Shaping an antibody Fv against a GntR family regulator

The starting design is an antibody Fv whose heavy chain (HC) and light chain (LC) loops rest on helices and adjoining loops of the target, a regulatory GntR family protein from Pseudonocardiaceae, possibly just one domain of it. All structures and binding changes here come from computation, not measurement.

Target sequence: MYRQVADDIAAMVKSGELEQGSRLPAEYELMEIYAVSRPTIRSAMAELSKAGVVAVVRGRGTYVKRRS

Starting design: VH: EVQLVQSGAEVKKPGASVKVSCKASGYTSKYELAHWVRQAPGQGLEWIGYILVVNGKPTYRRKFQGRVTMTADTSTSTVYMELSSLRSEDTAVYYCARGDLMLPPMENYYWGQGTLVTVSS VL: DVQVTQSPSSLSASVGDRVTITCRSSQSLLYYDGIDRLSWYLHKPGKAPQLLIYEASNRKSGVPDRFSGSGSGTDFTLTISSLQPEDFATYYCQQYPEMKLTFGQGTKVEIK

In silico complex, binder last:
């Protein structure tokens, strides 16, 4: 389940639906959007961060990483 | 851009039901959320609930649970709010507000023009 | 439900006046991402509500710079630095913790 969430967000980043540098919805909003648990969202964010798609910024949220 | 058109004004008797529609024209998204908000004469804005369009899952304010039903028809880009067991206190202008949860939420929400529902005997 | 209380309920003012409206939430609206979940709306009879300020202090595109929002956590302020004729309306703070909307009772700004 978390991989499906991660793949969906990654696809939106690739297509440009989610702009580089934009802030993702909060954890509870993502839980509602995907109908999954908080640990599942956290696992998806960790996967996206490891893959360089997003950056988790403490106190600032999760952002789509800019490509250089 | 996106325009929202709501159904026309309605006059209802106590105990009846009303179903208000809110049709989007233009681009809509996979993660659309539609809120319903009302304003009774001389009162402030009151939230009724929302529906997540992708899965048709509604969330209602506790005050309205049991009397409100929200549905979505993705083929026509239309969401509906039905309020049953109407009372005079339900006289209000009903607004829909629709936007994409995956985008920055405050700048991407559009509001319908409002639908006046009058409940009188 | 989270409650929000506005002050004052109404005020009379003249064009050019500085207007300050406050909003207090029963729970902190500041989330782990450093973002306050509070918006300010303007509402005129016969028209849809208009967003002015989102995330406590960000002006929506196209909103004049005489409108500003401040505050964090539980206490928030909308300021209109120099009231214009088109600003006579009812103003609402609106919080949206966990996607559930709560509006304040409104502040009616009337011509003196």
């Amino acid at each position: 389940m978390y991989r499906q969430v991660a793949d969906d967000i990654a696809a939106m980043v690739k297509s440009g639906e989610l702009e580089q540098g934009s802030r993702l919805p909060a954890e509870y909003e993502l839980m509602e959007i995907y109908a999954v648990s908080r640990p599942t969202i956290r696992s998806a964010m960790a996967e996206l961060s490891k893959a360089g798609v997003v950056a988790v910024v403490r106190g600032r949220g999760t952002y789509v990483k800019r490509r250089s | 851009e996106v325009q929202l058109v709501q159904s026309g004004a309605e006059v209802k008797k106590p105990g009846a039901s009303v179903k208000v529609s809110c049709k989007a024209s233009g681009y809509t998204s996979k993660y659309e959320l539609a809120h319903w908000v009302r304003q009774a004469p001389g009162q402030g804005l009151e939230w009724i609930g929302y529906i997540l369009v992708v899965n048709g899952k509604p969330t209602y304010r506790r005050k309205f649970q049991g009397r409100v039903t929200m549905t979505a028809d993705t083929s026509t880009s239309t969401v509906y709010m039905e309020l049953s067991s109407l009372r005079s206190e339900d006289t209000a202008v009903y607004y829909c507000a629709r936007g994409d949860l995956m985008l920055p939420p405050m700048e991407n929400y559009y509001w319908g023009q409002g639908t006046l529902v009058t409940v009188s005997s | 439900d989270v409650q929000v209380t506005q002050s004052p309920s109404s005020l009379s003012a003249s064009v050019g006046d500085r207007v300050t409206i406050t909003c207090r939430s029963s729970q902190s609206l500041l989330y782990y991402d450093g973002i306050d979940r509070l918006s300010w709306y303007l509402h005129k009879p016969g028209k849809a509500p208009q967003l002015l300020i989102y995330e406590a202090s960000n002006r929506k595109s196209g909103v004049p710079d005489r409108f500003s929002g401040s505050g964090s956590g539980t206490d928030f302020t909308l300021t209109i630095s120099s009231l214009q004729p088109e600003d006579f309306a009812t103003y609402y703070c609106q919080q949206y913790p966990e996607m559930k909307l709560t509006f304040g009772q409104g502040t009616k700004v009337e011509i003196k």

Numbering is sequential along each chain. Binder residues are marked HC or LC, and all others belong to the target.

HC Met102 lies against a hydrophobic patch of Met12, Leu18, Pro25, Leu30 and Ile33, with HC Tyr31 and HC Leu101 also touching Ile33. HC Lys30 and HC Lys57 form salt bridges with Asp8 and Glu32, respectively. The light chain meets Arg23, the helix around Tyr28, and the backbone of Gly59. Each variant is made from the best design so far, called the parent.

1. Problem: Asparagine goes in place of HC Tyr31, which hydrogen-bonds to Asp8 and rests on Met12, Ile33 and Tyr34, and glutamine in place of LC Gly34, whose backbone bonds to Gly59. Is predicted binding increased, decreased or unchanged? Solution: Decreased, so the parent stays. The variant cannot be placed reliably on the target, so contacts offer no explanation, and either substitution could be responsible.

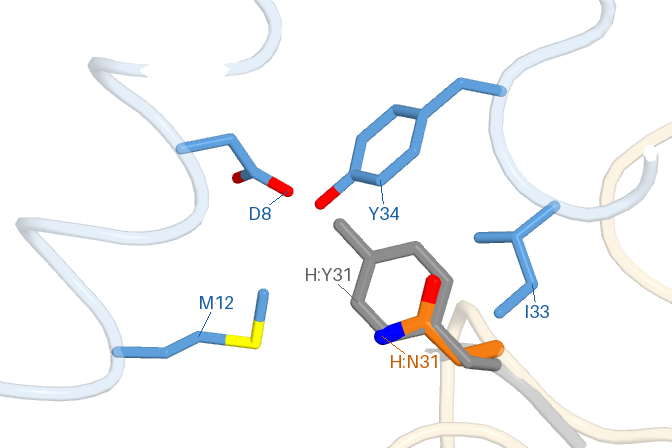
Asparagine (orange) in place of HC Tyr31 (gray), with target Asp8, Met12, Ile33 and Tyr34 (blue). The close-ups each come from a single predicted structure, whose polar contacts are dashed; a bond that most other predictions lack is treated as absent in the text.

2. Problem: LC Tyr32, in CDR-L1, hydrogen-bonds to the backbone of Glu27. With aspartate in its place, how does the variant compare with the parent? Solution: It is predicted to bind comparably and is not kept. The aspartate only grazes Gly59 and Arg60, but a new salt bridge from LC Arg37 to Glu29 may offset the lost bond.

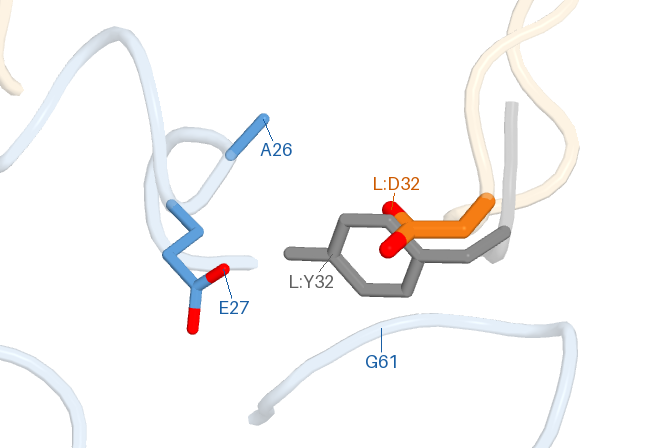
Aspartate in place of LC Tyr32, with target Ala26, Glu27 and Gly61.

3. Problem: HC Met106, in CDR-H3, has no lasting contact with the target. Tighter or looser binding with glutamine in its place? Solution: Tighter, by prediction, and this becomes the parent. The glutamine brushes Arg23, Leu24 and Pro25, while HC Met102 now reaches Tyr34. A polar amide may suit the edge of this target loop better than methionine does.

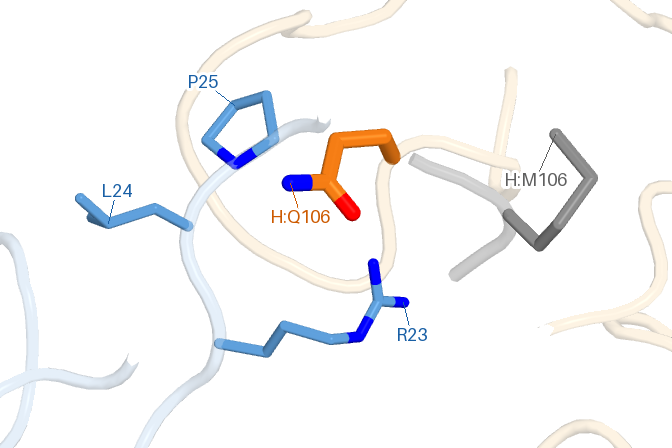
Glutamine in place of HC Met106, with target Arg23, Leu24 and Pro25 and the old binder overlaid on the new pose.

4. Problem: Histidine goes in place of HC Asn55, a CDR-H2 residue without a regular partner, and leucine in place of LC Met99, which lies against Glu29 and Glu32 from CDR-L3. Classify the predicted effect on binding. Solution: Increased, and both are carried forward. The histidine hydrogen-bonds to the backbone of Ile33 and rests on Ala35, while the leucine adds Tyr28 to the old contacts. Either or both may improve the grip along this helix.

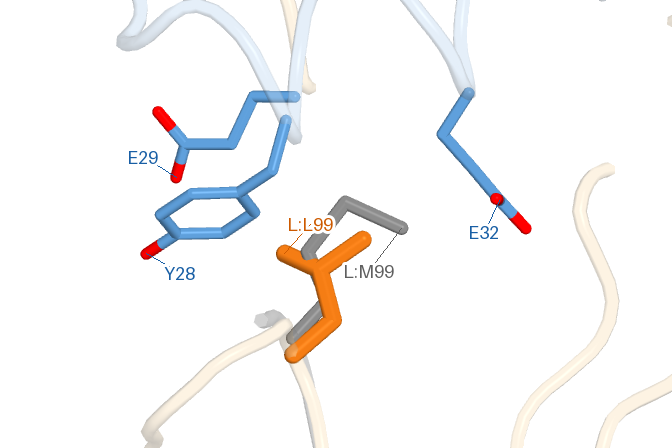
Leucine in place of LC Met99, with target Tyr28, Glu29 and Glu32.

5. Problem: HC Tyr31 spans Asp8, Met12, Ile33 and Tyr34, and HC Leu101 touches Glu32 and Ile33. With valine in place of the first and isoleucine in place of the second, how does binding compare? Solution: It is predicted to be far worse than the parent's. Each new side chain retains only Ile33. Valine's short reach and missing hydrogen bond are plausible causes, though the isoleucine may contribute.

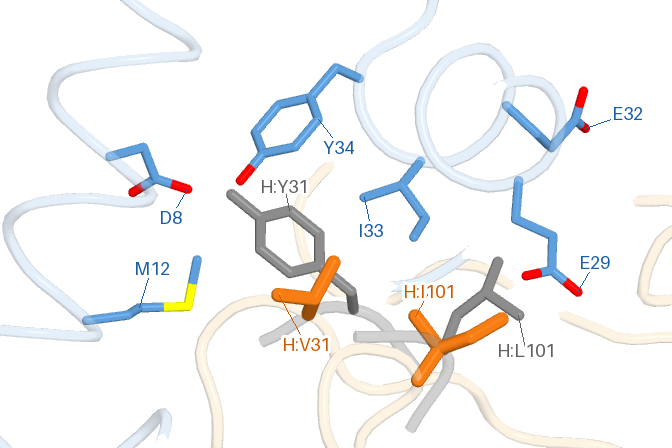
Valine in place of HC Tyr31 and isoleucine in place of HC Leu101, with target residues including Asp8, Glu32 and Ile33.

6. Problem: HC Thr59, in CDR-H2, just reaches Glu32, and LC Tyr32 now only skims Gly59 and Arg60. Tighter or looser with arginine and leucine in their respective places? Solution: Far looser in the model. The arginine gains a salt bridge with Glu32 and the leucine skims the same pair, but HC Met102 loses Tyr34 and LC Leu99 loses Tyr28. That lost packing may outweigh the new charge pair, though neither substitution can be singled out.

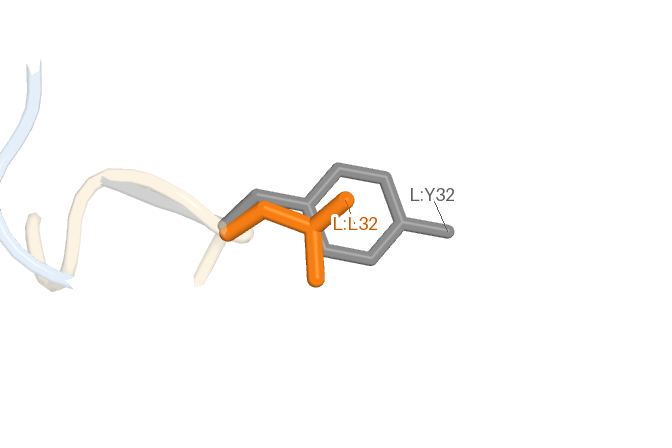
Leucine in place of LC Tyr32, with no target residue close enough to draw.

7. Problem: Aspartate again goes in place of LC Tyr32, which in this parent lightly touches Gly59 and Arg60. Is predicted binding increased, decreased or unchanged? Solution: Essentially unchanged, and the parent stays. The aspartate grazes Gly59. LC Arg37 pairs with Glu29, while both it and LC Tyr31 let go of Tyr28, apparently an even trade.

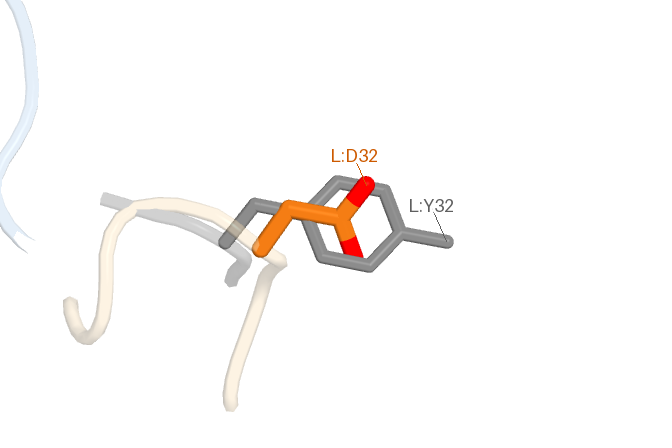
Aspartate in place of LC Tyr32, with no target residue near enough to show.

8. Problem: LC Tyr96, in CDR-L3, makes glancing contact with Tyr28. With lysine in its place, how does the variant compare with the parent? Solution: It is expected to bind worse. The lysine forms a salt bridge with Glu29, but LC Arg37 loses its hydrogen bond to Tyr28 and sits near the similarly charged Arg23. Those changes may cost more than the bridge returns.

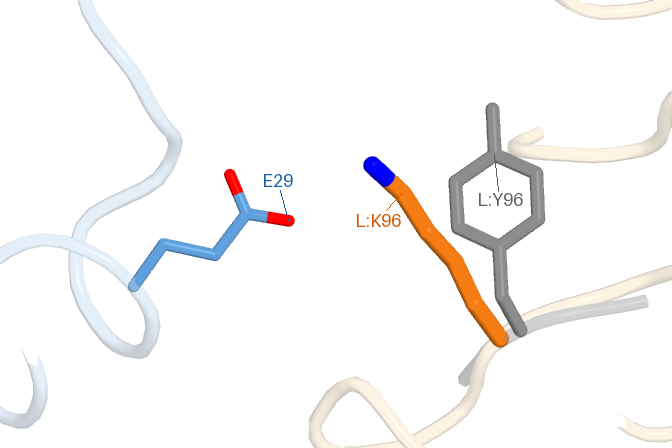
Lysine in place of LC Tyr96, with target Glu29.

9. Problem: HC Val54 brushes Ile33, while HC His55 bonds to that residue's backbone and rests on Ala35. Tighter or looser with leucine in place of the valine and methionine in place of the histidine? Solution: Far looser, by prediction. The leucine finds no consistent partner, and the methionine merely grazes Ile33 and Ala35. The lost hydrogen bond is a likely factor, though the two effects are not separated.

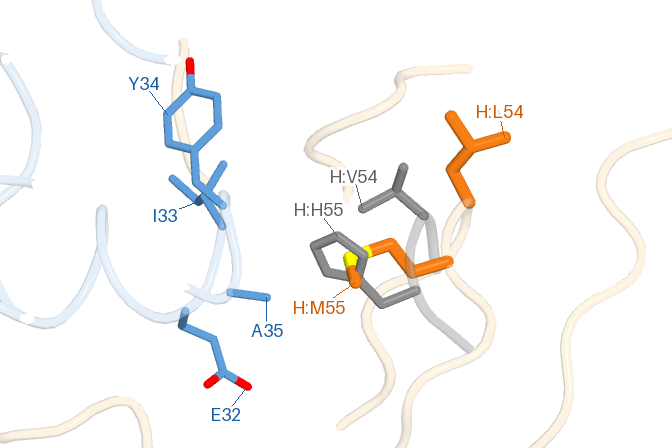
Methionine in place of HC His55 and leucine in place of HC Val54, with target Glu32 through Ala35.

10. Problem: Threonine alone goes in place of HC His55, the partner of Ile33 and Ala35. Classify the predicted effect on binding. Solution: Greatly decreased. No dependable pose emerges, so the new contacts are unknown. Threonine can form hydrogen bonds, but it may be too short to stand in for the histidine ring.

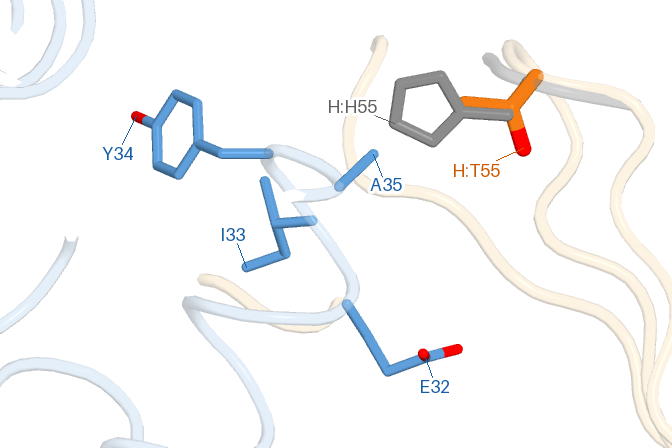
Threonine in place of HC His55, with target Glu32 through Ala35.

11. Problem: HC Tyr31, in CDR-H1, bonds to Asp8 and covers Met12, Ile33 and Tyr34. With arginine in its place, how does the variant compare with the parent? Solution: It is predicted to bind far worse. Arginine forms salt bridges with Asp8 and Glu17 and keeps Met12, but gives up Ile33 and Tyr34. The site seems to value tyrosine's fit above complementary charge.

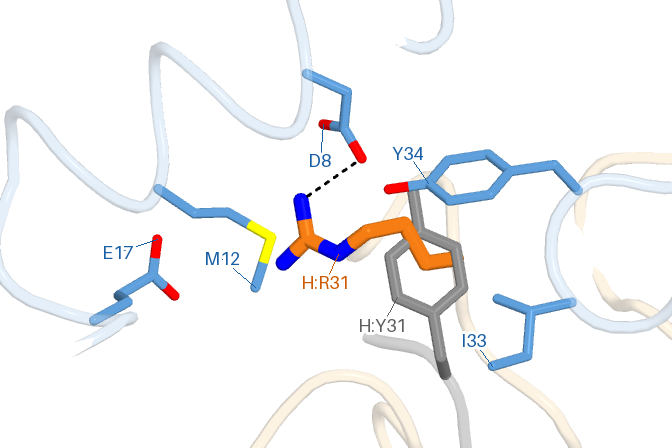
Arginine in place of HC Tyr31, with target Asp8, Met12, Glu17, Ile33 and Tyr34.

12. Problem: Tighter or looser with isoleucine in place of HC His55, which holds the Ile33 backbone and leans on Ala35? Solution: Far looser, as computed. Isoleucine scarcely reaches Ile33, and LC Tyr31 and LC Arg37 lose Tyr28. Taken with methionine and threonine, this suggests that the position needs histidine's combination of hydrogen bonding and ring packing.

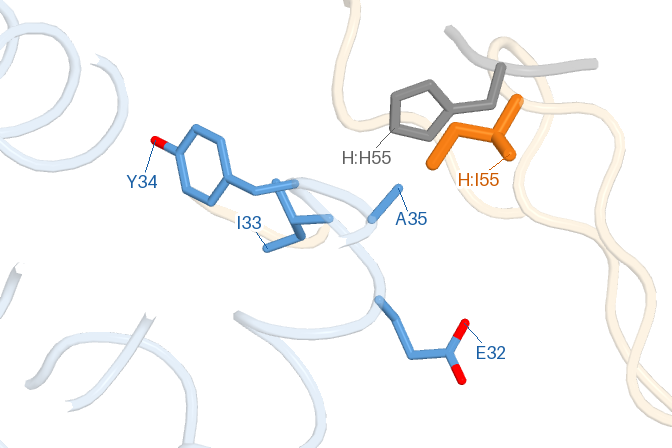
Isoleucine in place of HC His55, with target Glu32 through Ala35.

13. Problem: Histidine goes in place of HC Tyr31, which contacts Asp8, Met12, Ile33 and Tyr34, and isoleucine in place of LC Glu98, which lies against Tyr28. Is predicted binding increased, decreased or unchanged? Solution: Greatly decreased. Both positions keep their partners, and the histidine even adds a hydrogen bond to Tyr34. LC Leu99 loses Tyr28, but there are gains elsewhere, so the contacts do not explain the drop.

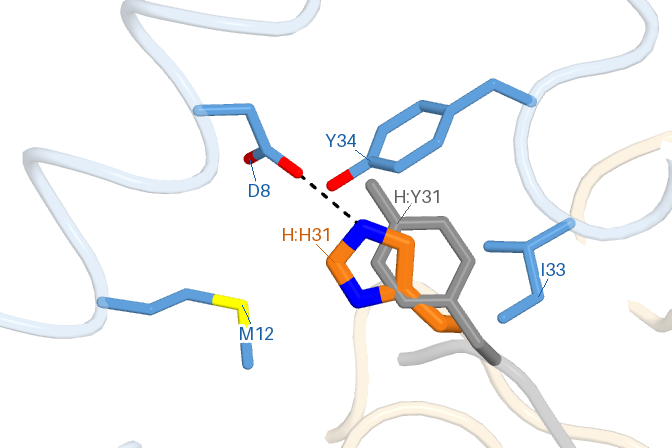
Histidine in place of HC Tyr31, with target Asp8, Met12, Ile33 and Tyr34.

14. Problem: HC Glu32, in CDR-H1, makes no persistent contact with the target. With aspartate in its place, how does the variant compare with the parent? Solution: It is predicted to bind better and becomes the parent. The aspartate has no steady partner either, and LC Arg37 coming close to Arg23 hardly explains a gain. The shorter side chain might help settle its own loop.

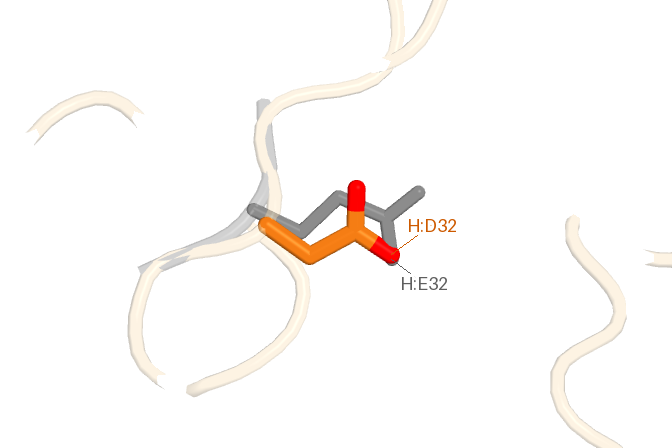
Aspartate in place of HC Glu32, with no target residue close enough to draw.

15. Problem: HC Gly99, in CDR-H3, has no stable target contact, and in this parent LC Tyr32 bonds to the Glu27 backbone. Tighter or looser with serine and aspartate in their respective places? Solution: Looser, by prediction. The serine finds no partner, and the aspartate makes a backbone hydrogen bond with Gly59. Losing Glu27 may matter, as may losing glycine's flexibility.

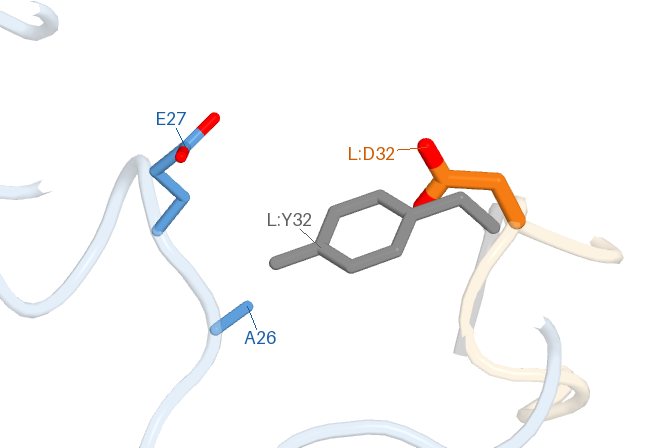
Aspartate in place of LC Tyr32, with target Ala26 and Glu27.

16. Problem: Aspartate alone goes in place of LC Tyr32, the partner of the Glu27 backbone. Classify the predicted effect on binding. Solution: Decreased. The aspartate only skims Gly59 and Arg60, and HC Tyr50 and HC Leu101 lose their packing against target Glu32. This substitution is neutral in earlier parents, including one with the Glu27 bond, so its cost seems to depend on the surrounding interface.

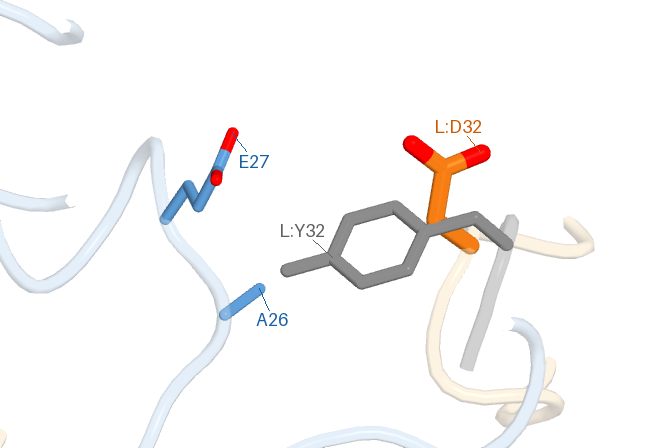
Aspartate in place of LC Tyr32, shown beside target Ala26 and Glu27.

17. Problem: LC Arg37, in CDR-L1, sits near the positive charge of Arg23. With threonine in its place, how does the variant compare with the parent? Solution: It is expected to bind far worse. Threonine makes no lasting contact, the binder shifts, LC Tyr32 loses its bond to Glu27, and HC Tyr50 its packing against target Glu32. The arginine probably supports the pose despite the nearby like charge.

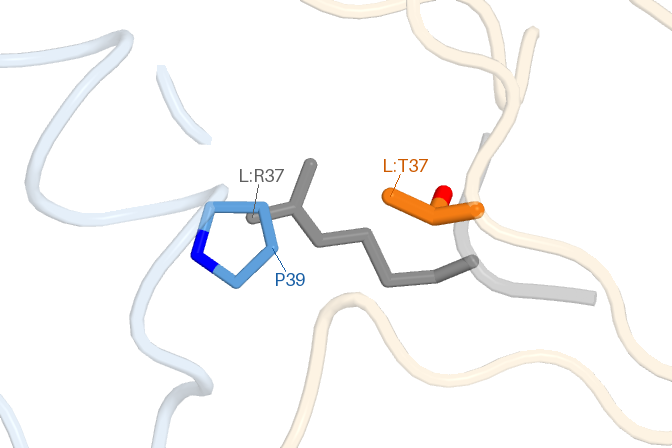
Threonine in place of LC Arg37, with target Pro39 and the old binder overlaid on the new pose.

18. Problem: HC Gln106 now rests against Pro25. Tighter or looser with the original methionine in its place? Solution: Looser in the model, so glutamine stays. Methionine has no steady hold on the target, and HC Tyr50 loses its packing against target Glu32. As in variant 3, glutamine appears better suited to this loop edge.

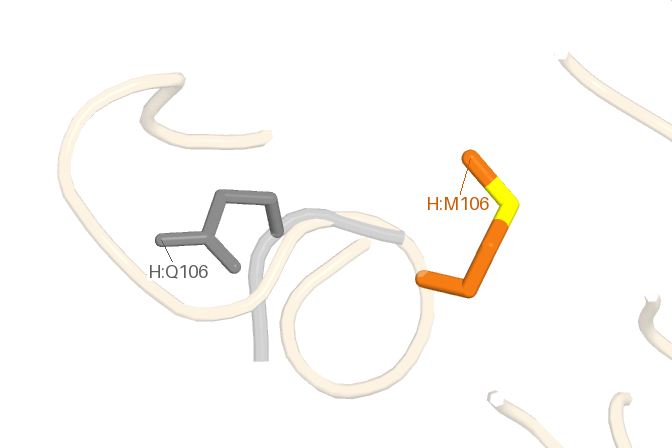
Methionine in place of HC Gln106, with the old binder overlaid on the new pose and no target residue near enough to show.

The best design overall is variant 14, which carries HC Asp32, HC His55, HC Gln106 and LC Leu99. It is predicted to bind far better than the starting design, with moderate confidence in the modelled interface.

Final design: VH: EVQLVQSGAEVKKPGASVKVSCKASGYTSKYDLAHWVRQAPGQGLEWIGYILVVHGKPTYRRKFQGRVTMTADTSTSTVYMELSSLRSEDTAVYYCARGDLMLPPQENYYWGQGTLVTVSS VL: DVQVTQSPSSLSASVGDRVTITCRSSQSLLYYDGIDRLSWYLHKPGKAPQLLIYEASNRKSGVPDRFSGSGSGTDFTLTISSLQPEDFATYYCQQYPELKLTFGQGTKVEIK

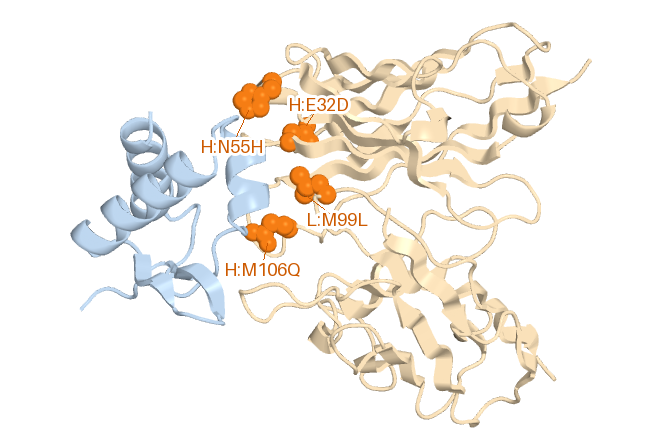
The final complex, with the target pale blue, the binder pale orange and the side chains that differ from the start as orange spheres.

The predictions favor a binder that covers the hydrophobic surface around Ile33 and secures its rim with polar contacts. HC Met102 and HC Leu101 supply the central nonpolar packing. Beside them, the preferred residues are HC Tyr31, which joins ring packing to a hydrogen bond with Asp8, and HC His55, which bonds to the Ile33 backbone while touching Ala35. Glutamine is favored at HC 106, next to Pro25, and aspartate at HC 32, for reasons the contacts do not reveal. HC Lys30 pairs with Asp8, and HC Tyr50 holds target Glu32.

On the light chain, the favored design offers the acidic LC Asp33 and LC Glu55 to Arg23, lays LC Leu99 against Glu29 and Glu32, and retains LC Tyr32 and especially LC Arg37. The predictions discourage trading the rings of HC Tyr31 or HC His55 for small or aliphatic side chains, giving up packing or hydrogen bonds for an extra salt bridge, and removing a residue merely because it sits near a like charge.